# A minibinder against the strand edge of an HMA domain

An exposed asparagine at the start of a beta strand marked this site, offering hydrogen bonds through both its backbone and its side chain. It belonged to the target, an HMA domain-containing protein from Flavobacteriaceae. All structures and binding outcomes here came from computation rather than measurement.

Target sequence, possibly one domain of the protein: MELNFKVQNLKCGGCANSITKKLLSLNEVNAVNVNSETAEVTVSTTNASSEAILRETLLSLGYPVEGDKNAITSKAKSFISCATGRMSN

Starting binder, 89 residues: SRLMRLRRFLESMKRMASNPNTIYSLKGRRNMATTAMEYLEEVLKRDPGNREARRLYREVFRLYEIAERISNEEFRKRMLYLLERILVQ

Folding the sequences together gives this model.
Amino acid sequence: MELNFKVQNLKCGGCANSITKKLLSLNEVNAVNVNSETAEVTVSTTNASSEAILRETLLSLGYPVEGDKNAITSKAKSFISCATGRMSN
Amino acid sequence: SRLMRLRRFLESMKRMASNPNTIYSLKGRRNMATTAMEYLEEVLKRDPGNREARRLYREVFRLYEIAERISNEEFRKRMLYLLERILVQ
Repeated sequence: MELNFKVQNLKCGGCANSITKKLLSLNEVNAVNVNSETAEVTVSTTNASSEAILRETLLSLGYPVEGDKNAITSKAKSFISCATGRMSN
Repeated sequence: SRLMRLRRFLESMKRMASNPNTIYSLKGRRNMATTAMEYLEEVLKRDPGNREARRLYREVFRLYEIAERISNEEFRKRMLYLLERILVQ
């Protein structure tokens, strides 16, 4: 099953590594595609109920889905996640 | 029908594989290969004389056997190639 999210705070390609690693760590996730140019995250999952956990995971990384709250803490988290993703590359 | 449901999964898998930035978990590689084999099993139930479907089944099984030992890019390219042929069956 394919789920597509438009997210906030995604500004650079380095952030894509952090999002990808975290989402792939989830048992139900088969594949991840992150387009940092369009701020789209596409996820292949094994079951339909995965949307909620995927939204929560993106929020926890600081990339809330478009329309969800984007607090100052989310913006700080995305900056940190982006730096971490570059170091893990 | 089961055939049509599996076909929709394969079409989604093809869209993901068409994007060079798609990253697969090791479990995800196995899941995609087994889903493709299930689809071909359904094709063969309805058309037992389909030699191309039998050939493709063997090719997907070979990819399944090596899926965890090849790079992400190699898996993506091989899966895309196979899905393109499978979906015309």

That asparagine, Asn30, and nearby Val32 paired backbone to backbone with the loop between the binder's first two helices. The first helix lay across the target's strands, and the second approached its Asn27 loop. Each round modified the parent sequence, meaning the best design so far.

## Round 1

The replacements were phenylalanine 9 to tryptophan and arginine 15 to asparagine, both in the first helix. Phe9 had rested against target Met1, and Arg15 had formed a salt bridge with target Glu2. The pair was predicted to diminish binding and was dropped. No reliable binding geometry emerged; the lost charge pairing was one possible cause, the larger ring another.

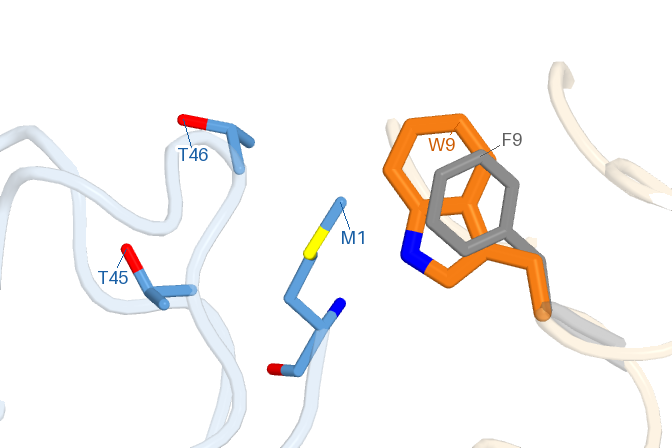
Phenylalanine 9 to tryptophan near target Met1, Thr45 and Thr46, with the old side chain gray, the new one orange and target residues blue. Dashes in these pictures mark polar contacts in a single prediction; the description keeps to bonds found in a majority of the models.

## Round 2

Serine 12 to glutamine, in the first helix, accompanied asparagine 31 to arginine, in the second. The old residues had hydrogen-bonded to target Glu2 and Asn30, respectively. Predicted affinity increased, and this became the parent sequence.

Gln12 lay against Glu2 and bonded to its backbone. Arg31 kept the Asn30 bond, touched target Thr46 and reached the backbone of target Asn27. Binder Lys27 gave up its own backbone bond and packing there, though it still hydrogen-bonded to Asn27. Longer reach probably helped, but neither replacement could be credited alone.

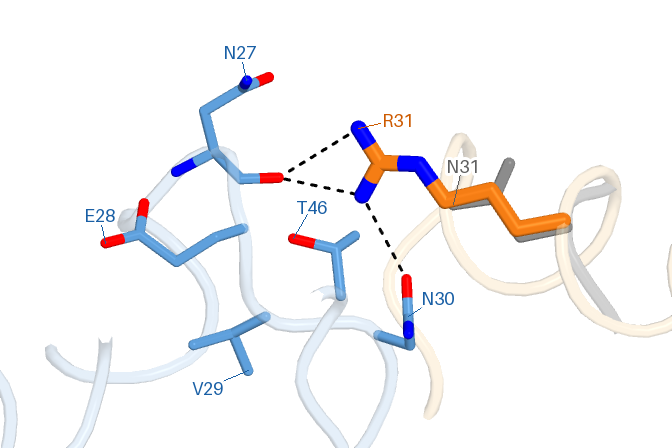
Asparagine 31 to arginine beside target Asn27, Asn30 and Thr46.

## Round 3

Lysine 27 to arginine altered the second-helix residue bonded to target Asn27. The variant scored far below the parent sequence and was discarded. It could not be placed confidently on the target. Since the charge was unchanged, the broader guanidinium group may have been the difficulty.

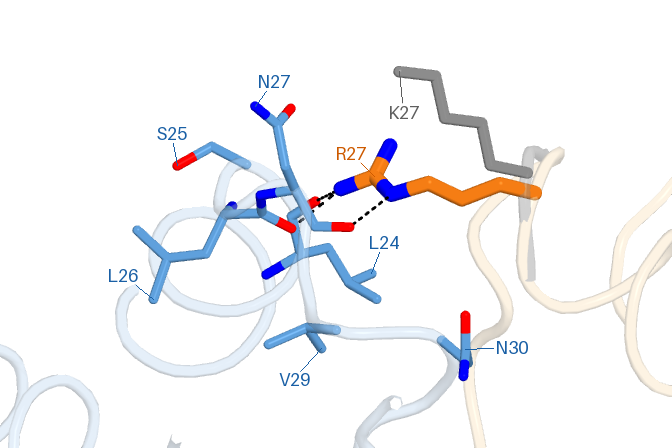
Lysine 27 to arginine near target Leu26, Asn27 and Val29.

## Round 4

The binder loop received asparagine 21 to leucine and tyrosine 24 to phenylalanine. Asn21 had grazed target Val32 and Asn33, while Tyr24 had covered target Ala31. Together they were predicted to destabilize the complex severely and were not kept. The modelled arrangement was uncertain, leaving open which lost polar group mattered, if either.

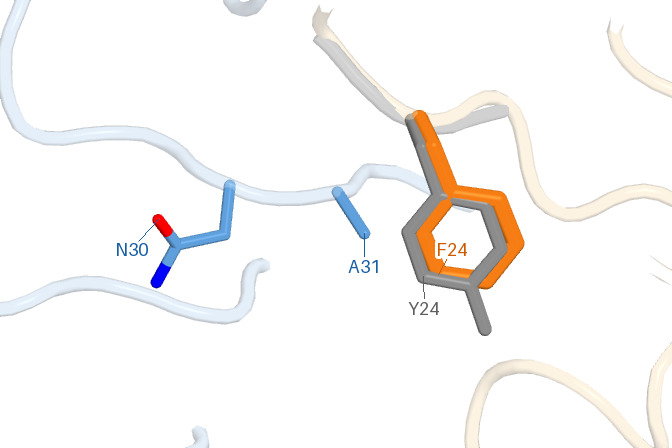
Tyrosine 24 to phenylalanine beside target Asn30 and Ala31.

## Round 5

Tyrosine 24 to phenylalanine was paired with lysine 27 to arginine, at the contacts with target Ala31 and Asn27. Predicted affinity decreased, so the parent sequence stayed.

Phe24 still covered Ala31. Arg27 packed against Asn27 and bonded to its side chain and backbone, while binder Arg31 and Gln12 lost their bonds to the target backbone. The setback was smaller than with Arg27 alone, suggesting that Phe24 offset some of the cost.

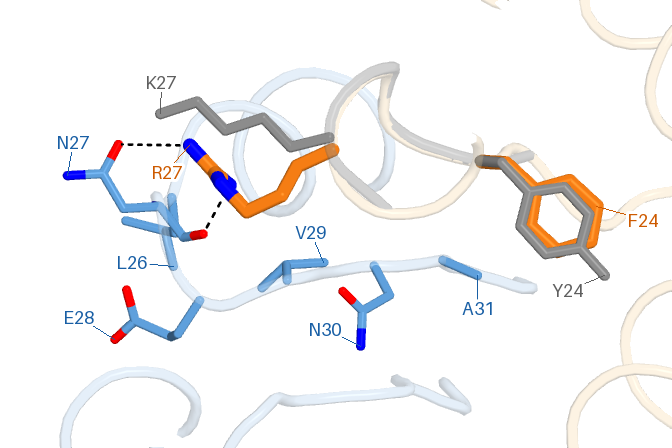
Tyrosine 24 to phenylalanine and lysine 27 to arginine, with target Asn27, Asn30 and Ala31.

## Round 6

Methionine 16 to leucine came with lysine 27 to arginine. From the first helix, Met16 had spread over target Ala31, Val32 and Thr42; Lys27 had bonded to target Asn27. The combination was expected to hurt binding badly and was set aside. No dependable complex was modelled. Branched leucine might fit the strands less readily than flexible methionine, but Arg27 alone had been similarly costly.

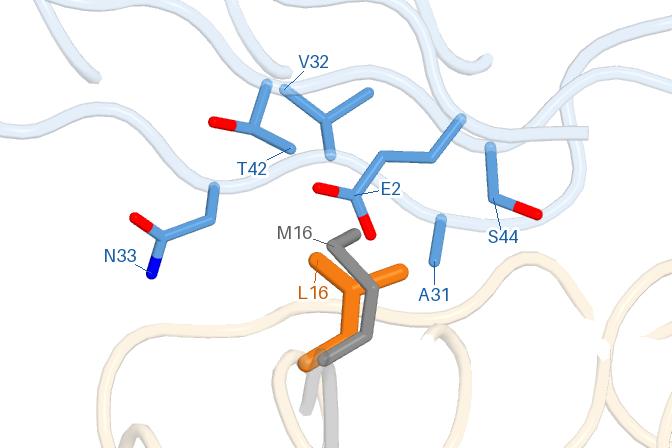
Methionine 16 to leucine near target Ala31, Val32 and Thr42.

## Round 7

Isoleucine 23 to methionine and serine 25 to tyrosine changed the loop's strand-pairing residues. Ile23 had packed against target Thr20 and Leu24 and paired with Val32, and Ser25 had bonded to the backbone of target Val29 and Asn30. Predicted affinity decreased sharply, and both were dropped. The binder's position became uncertain, perhaps because tyrosine could not fit where serine's short hydroxyl met the backbone.

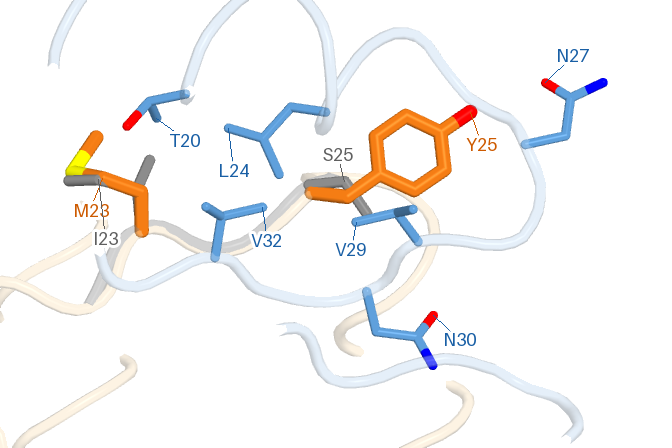
Isoleucine 23 to methionine and serine 25 to tyrosine, with target Thr20, Leu24, Val29, Asn30 and Val32.

## Round 8

Isoleucine 23 to tryptophan enlarged the side chain lying against Thr20 and Leu24 of the target helix. It scored below the parent sequence, which was retained. Trp23 kept Thr20 and the backbone pairing with target Val32 but lost Leu24. Binder Asn21 gained a backbone bond with target Asn33, whereas Ser25 lost a bond to target Asn30 and Gln12 left target Glu2. The bulky indole probably shifted the binder's seating.

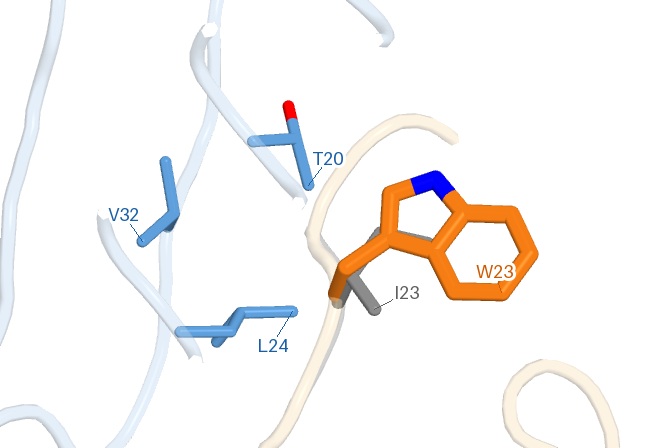
Isoleucine 23 to tryptophan near target Thr20, Leu24 and Val32.

## Round 9

The second helix took lysine 27 to serine and glycine 28 to leucine. Lys27 had bonded to target Asn27, and Gly28 had just brushed target Asn30. These were predicted to diminish binding greatly and went no further. With no trustworthy geometry, serine's short reach and crowding by leucine both remained plausible causes.

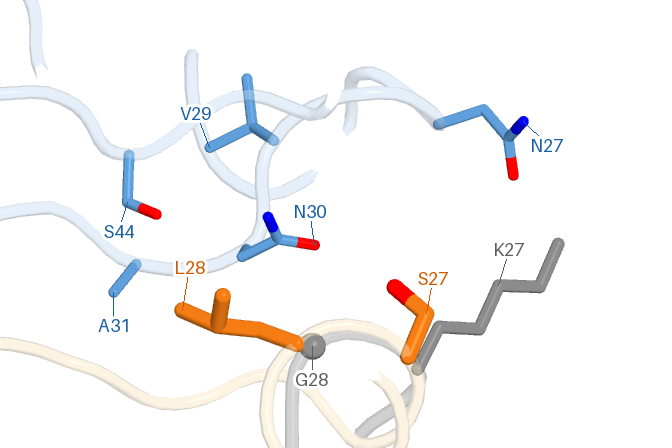
Lysine 27 to serine and glycine 28 to leucine, overlaid on the parent's pose near target Asn27 and Asn30.

## Round 10

Serine 25 to phenylalanine replaced the loop residue bonded to the backbone of target Val29 and Asn30. This was predicted to destabilize the complex strongly, and serine stayed. As with tyrosine, no clear binding mode appeared. An aromatic ring probably crowded the strand edge while removing serine's well-placed hydroxyl.

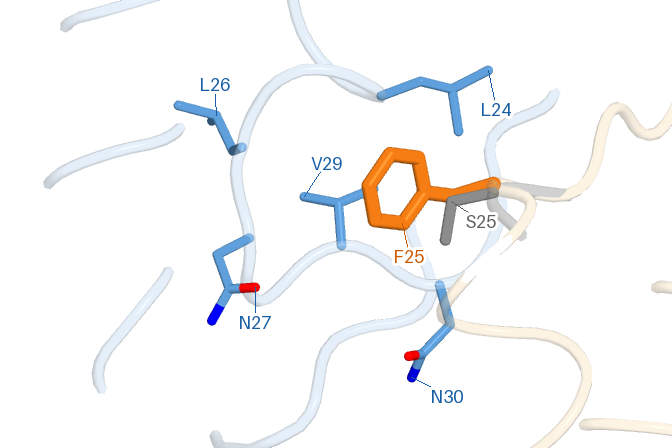
Serine 25 to phenylalanine, overlaid on the parent's pose near target Val29 and Asn30.

## Round 11

Alanine 67 to serine fell in the third helix, which made no steady target contact at this position. The replacement was expected to hurt and was not adopted. Ser67 also stayed clear of the target, yet binder Gln12 lost its hold on target Glu2. Local contacts did not explain this, although serine's lower helix propensity might have contributed.

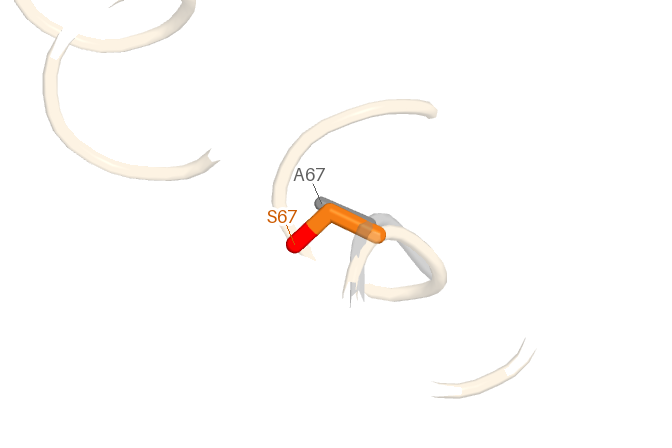
Alanine 67 to serine, with no target residue near enough to draw.

## Round 12

Arginine 15 to lysine changed the first helix's salt-bridge partner for target Glu2. Predicted affinity decreased, leaving the parent sequence in place. Lys15 scarcely reached Glu2, so positive charge alone seemed insufficient without arginine's length and forked hydrogen-bonding tip.

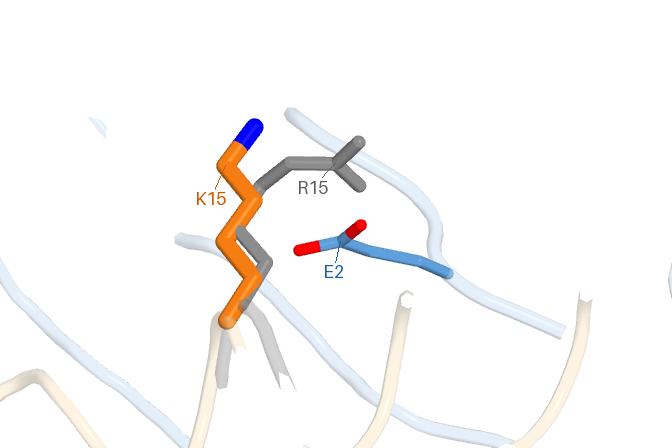
Arginine 15 to lysine opposite target Glu2.

## Round 13

Phenylalanine 9 to histidine was combined with glycine 28 to glutamate. In the parent sequence, these residues only skimmed target Met1 and Asn30, respectively. The variant scored far below it and was abandoned. No convincing placement was found. Both variants with a side chain at position 28 had now fared badly, hinting at limited room, though each carried another replacement.

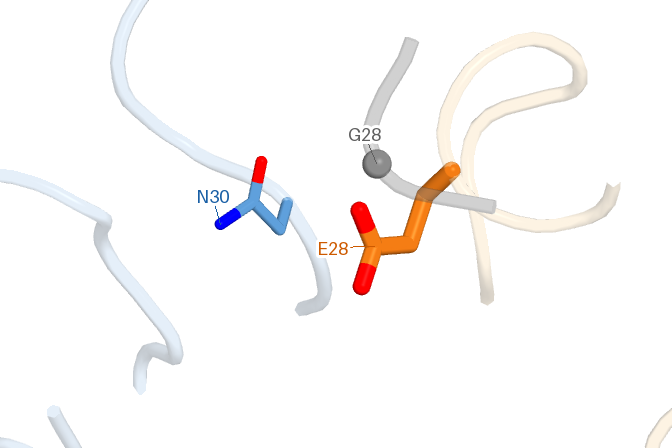
Glycine 28 to glutamate beside target Asn30.

## Round 14

Glutamine 12 to serine, a reversion, was joined by tyrosine 24 to phenylalanine. Gln12 had leaned on target Glu2 and bonded to its backbone, and Tyr24 had covered target Ala31. The pair was predicted to boost binding and became the new parent sequence.

Ser12 again hydrogen-bonded to Glu2, and Phe24 preserved the Ala31 contact, where a methyl group offered nothing to a hydroxyl. Round 5 had hinted that phenylalanine suited this spot, but the two contributions were not separated here.

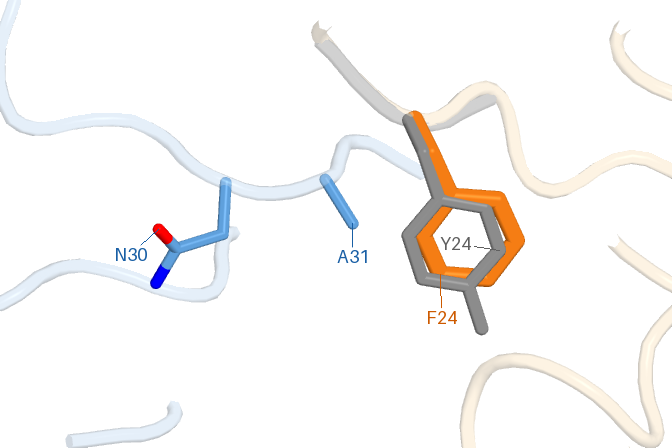
Tyrosine 24 to phenylalanine next to target Asn30 and Ala31.

## Round 15

Lysine 27 to arginine was tried in this new background, where the lysine only lightly touched target Asn27. Predicted affinity decreased steeply, so lysine remained. Arg27 packed against Asn27 and bonded to its backbone, while binder Met16 traded target Ser44 for Glu2. The added contacts did not account for so large a loss.

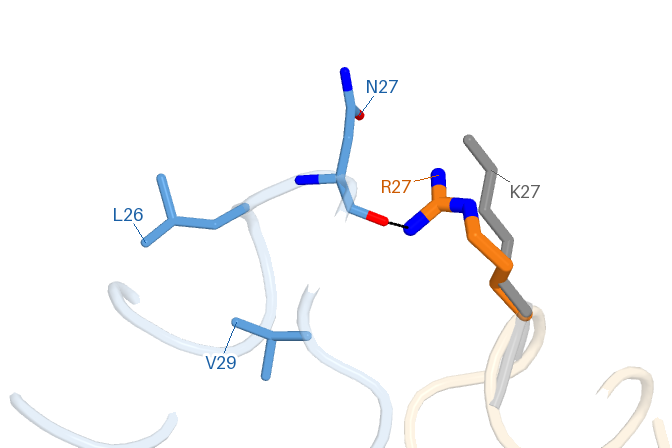
Lysine 27 to arginine alongside target Leu26, Asn27 and Val29.

## Round 16

Asparagine 21 to leucine was made alone, at the loop's marginal contact with target Val32 and Asn33. It was expected to hurt binding greatly and was discarded. The complex could not be modelled with confidence. Asparagine tolerates backbone angles that leucine disfavors, so Asn21 may have served mainly to shape the loop.

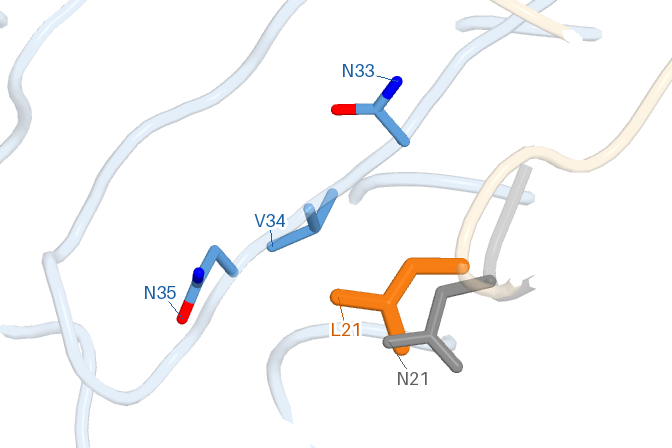
Asparagine 21 to leucine near target Asn33, Val34 and Asn35.

## Round 17

Asparagine 21 to leucine and lysine 27 to arginine came together, altering the faint contacts with target Val32, Asn33 and Asn27. The result scored far below the parent sequence and was dropped. Leu21 met target Asn35, Arg27 bonded to and packed against Asn27, and Met16 reached target Glu2, while binder Asn19 lost its bond to Asn33. The new contacts apparently could not offset two individually costly replacements.

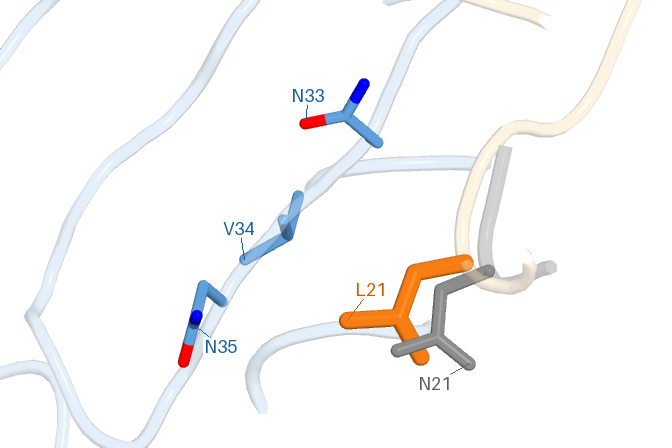
Asparagine 21 to leucine with target Asn33, Val34 and Asn35.

## Round 18

Methionine 13 to tyrosine changed a first-helix residue that had rested on target Ser44. It was predicted to stabilize the complex and was kept. Tyr13 only brushed target Asn30 and Ser44; binder Met16 added packing against target Glu2, and Asn19 lost its bond to target Asn33. These contacts did not clearly explain the gain, though the ring may have adjusted how the helix sat.

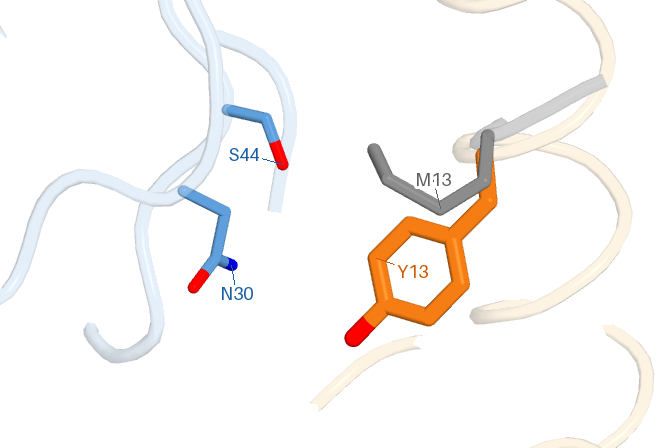
Methionine 13 to tyrosine near target Asn30 and Ser44.

## The final design and what the target favored

The best design came from round 18. It carried methionine 13 to tyrosine, tyrosine 24 to phenylalanine and asparagine 31 to arginine, scored far above the start and had a confidently predicted interface.

Final sequence: SRLMRLRRFLESYKRMASNPNTIFSLKGRRRMATTAMEYLEEVLKRDPGNREARRLYREVFRLYEIAERISNEEFRKRMLYLLERILVQ

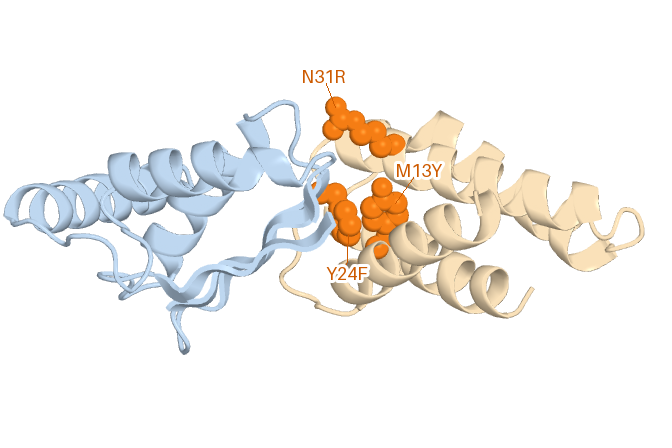
The final complex, with the target pale blue, the binder pale orange and side chains that differ from the start as orange spheres.

The predictions favored a loop paired with the backbone of target Asn30 and Val32. Within that binder loop, they preferred isoleucine at 23 against the target helix, an aromatic ring at 24 over target Ala31, a small hydroxyl at 25 and asparagine at 21, with Asn19 and Thr22 meeting target Asn33. In the binder's first helix, Ser12 and Arg15 held target Glu2, flexible Met16 covered the strands, and tyrosine outscored methionine at 13. In the second, Arg31 spanned target Asn27, Asn30 and Thr46.

The predictions disfavored tryptophan at binder position 23, aromatic rings at 25, leucine at 21, serine at 67 and, less certainly, large side chains at 28. Even replacements that preserved charge were costly in the models, which favored arginine at 15 but lysine at 27.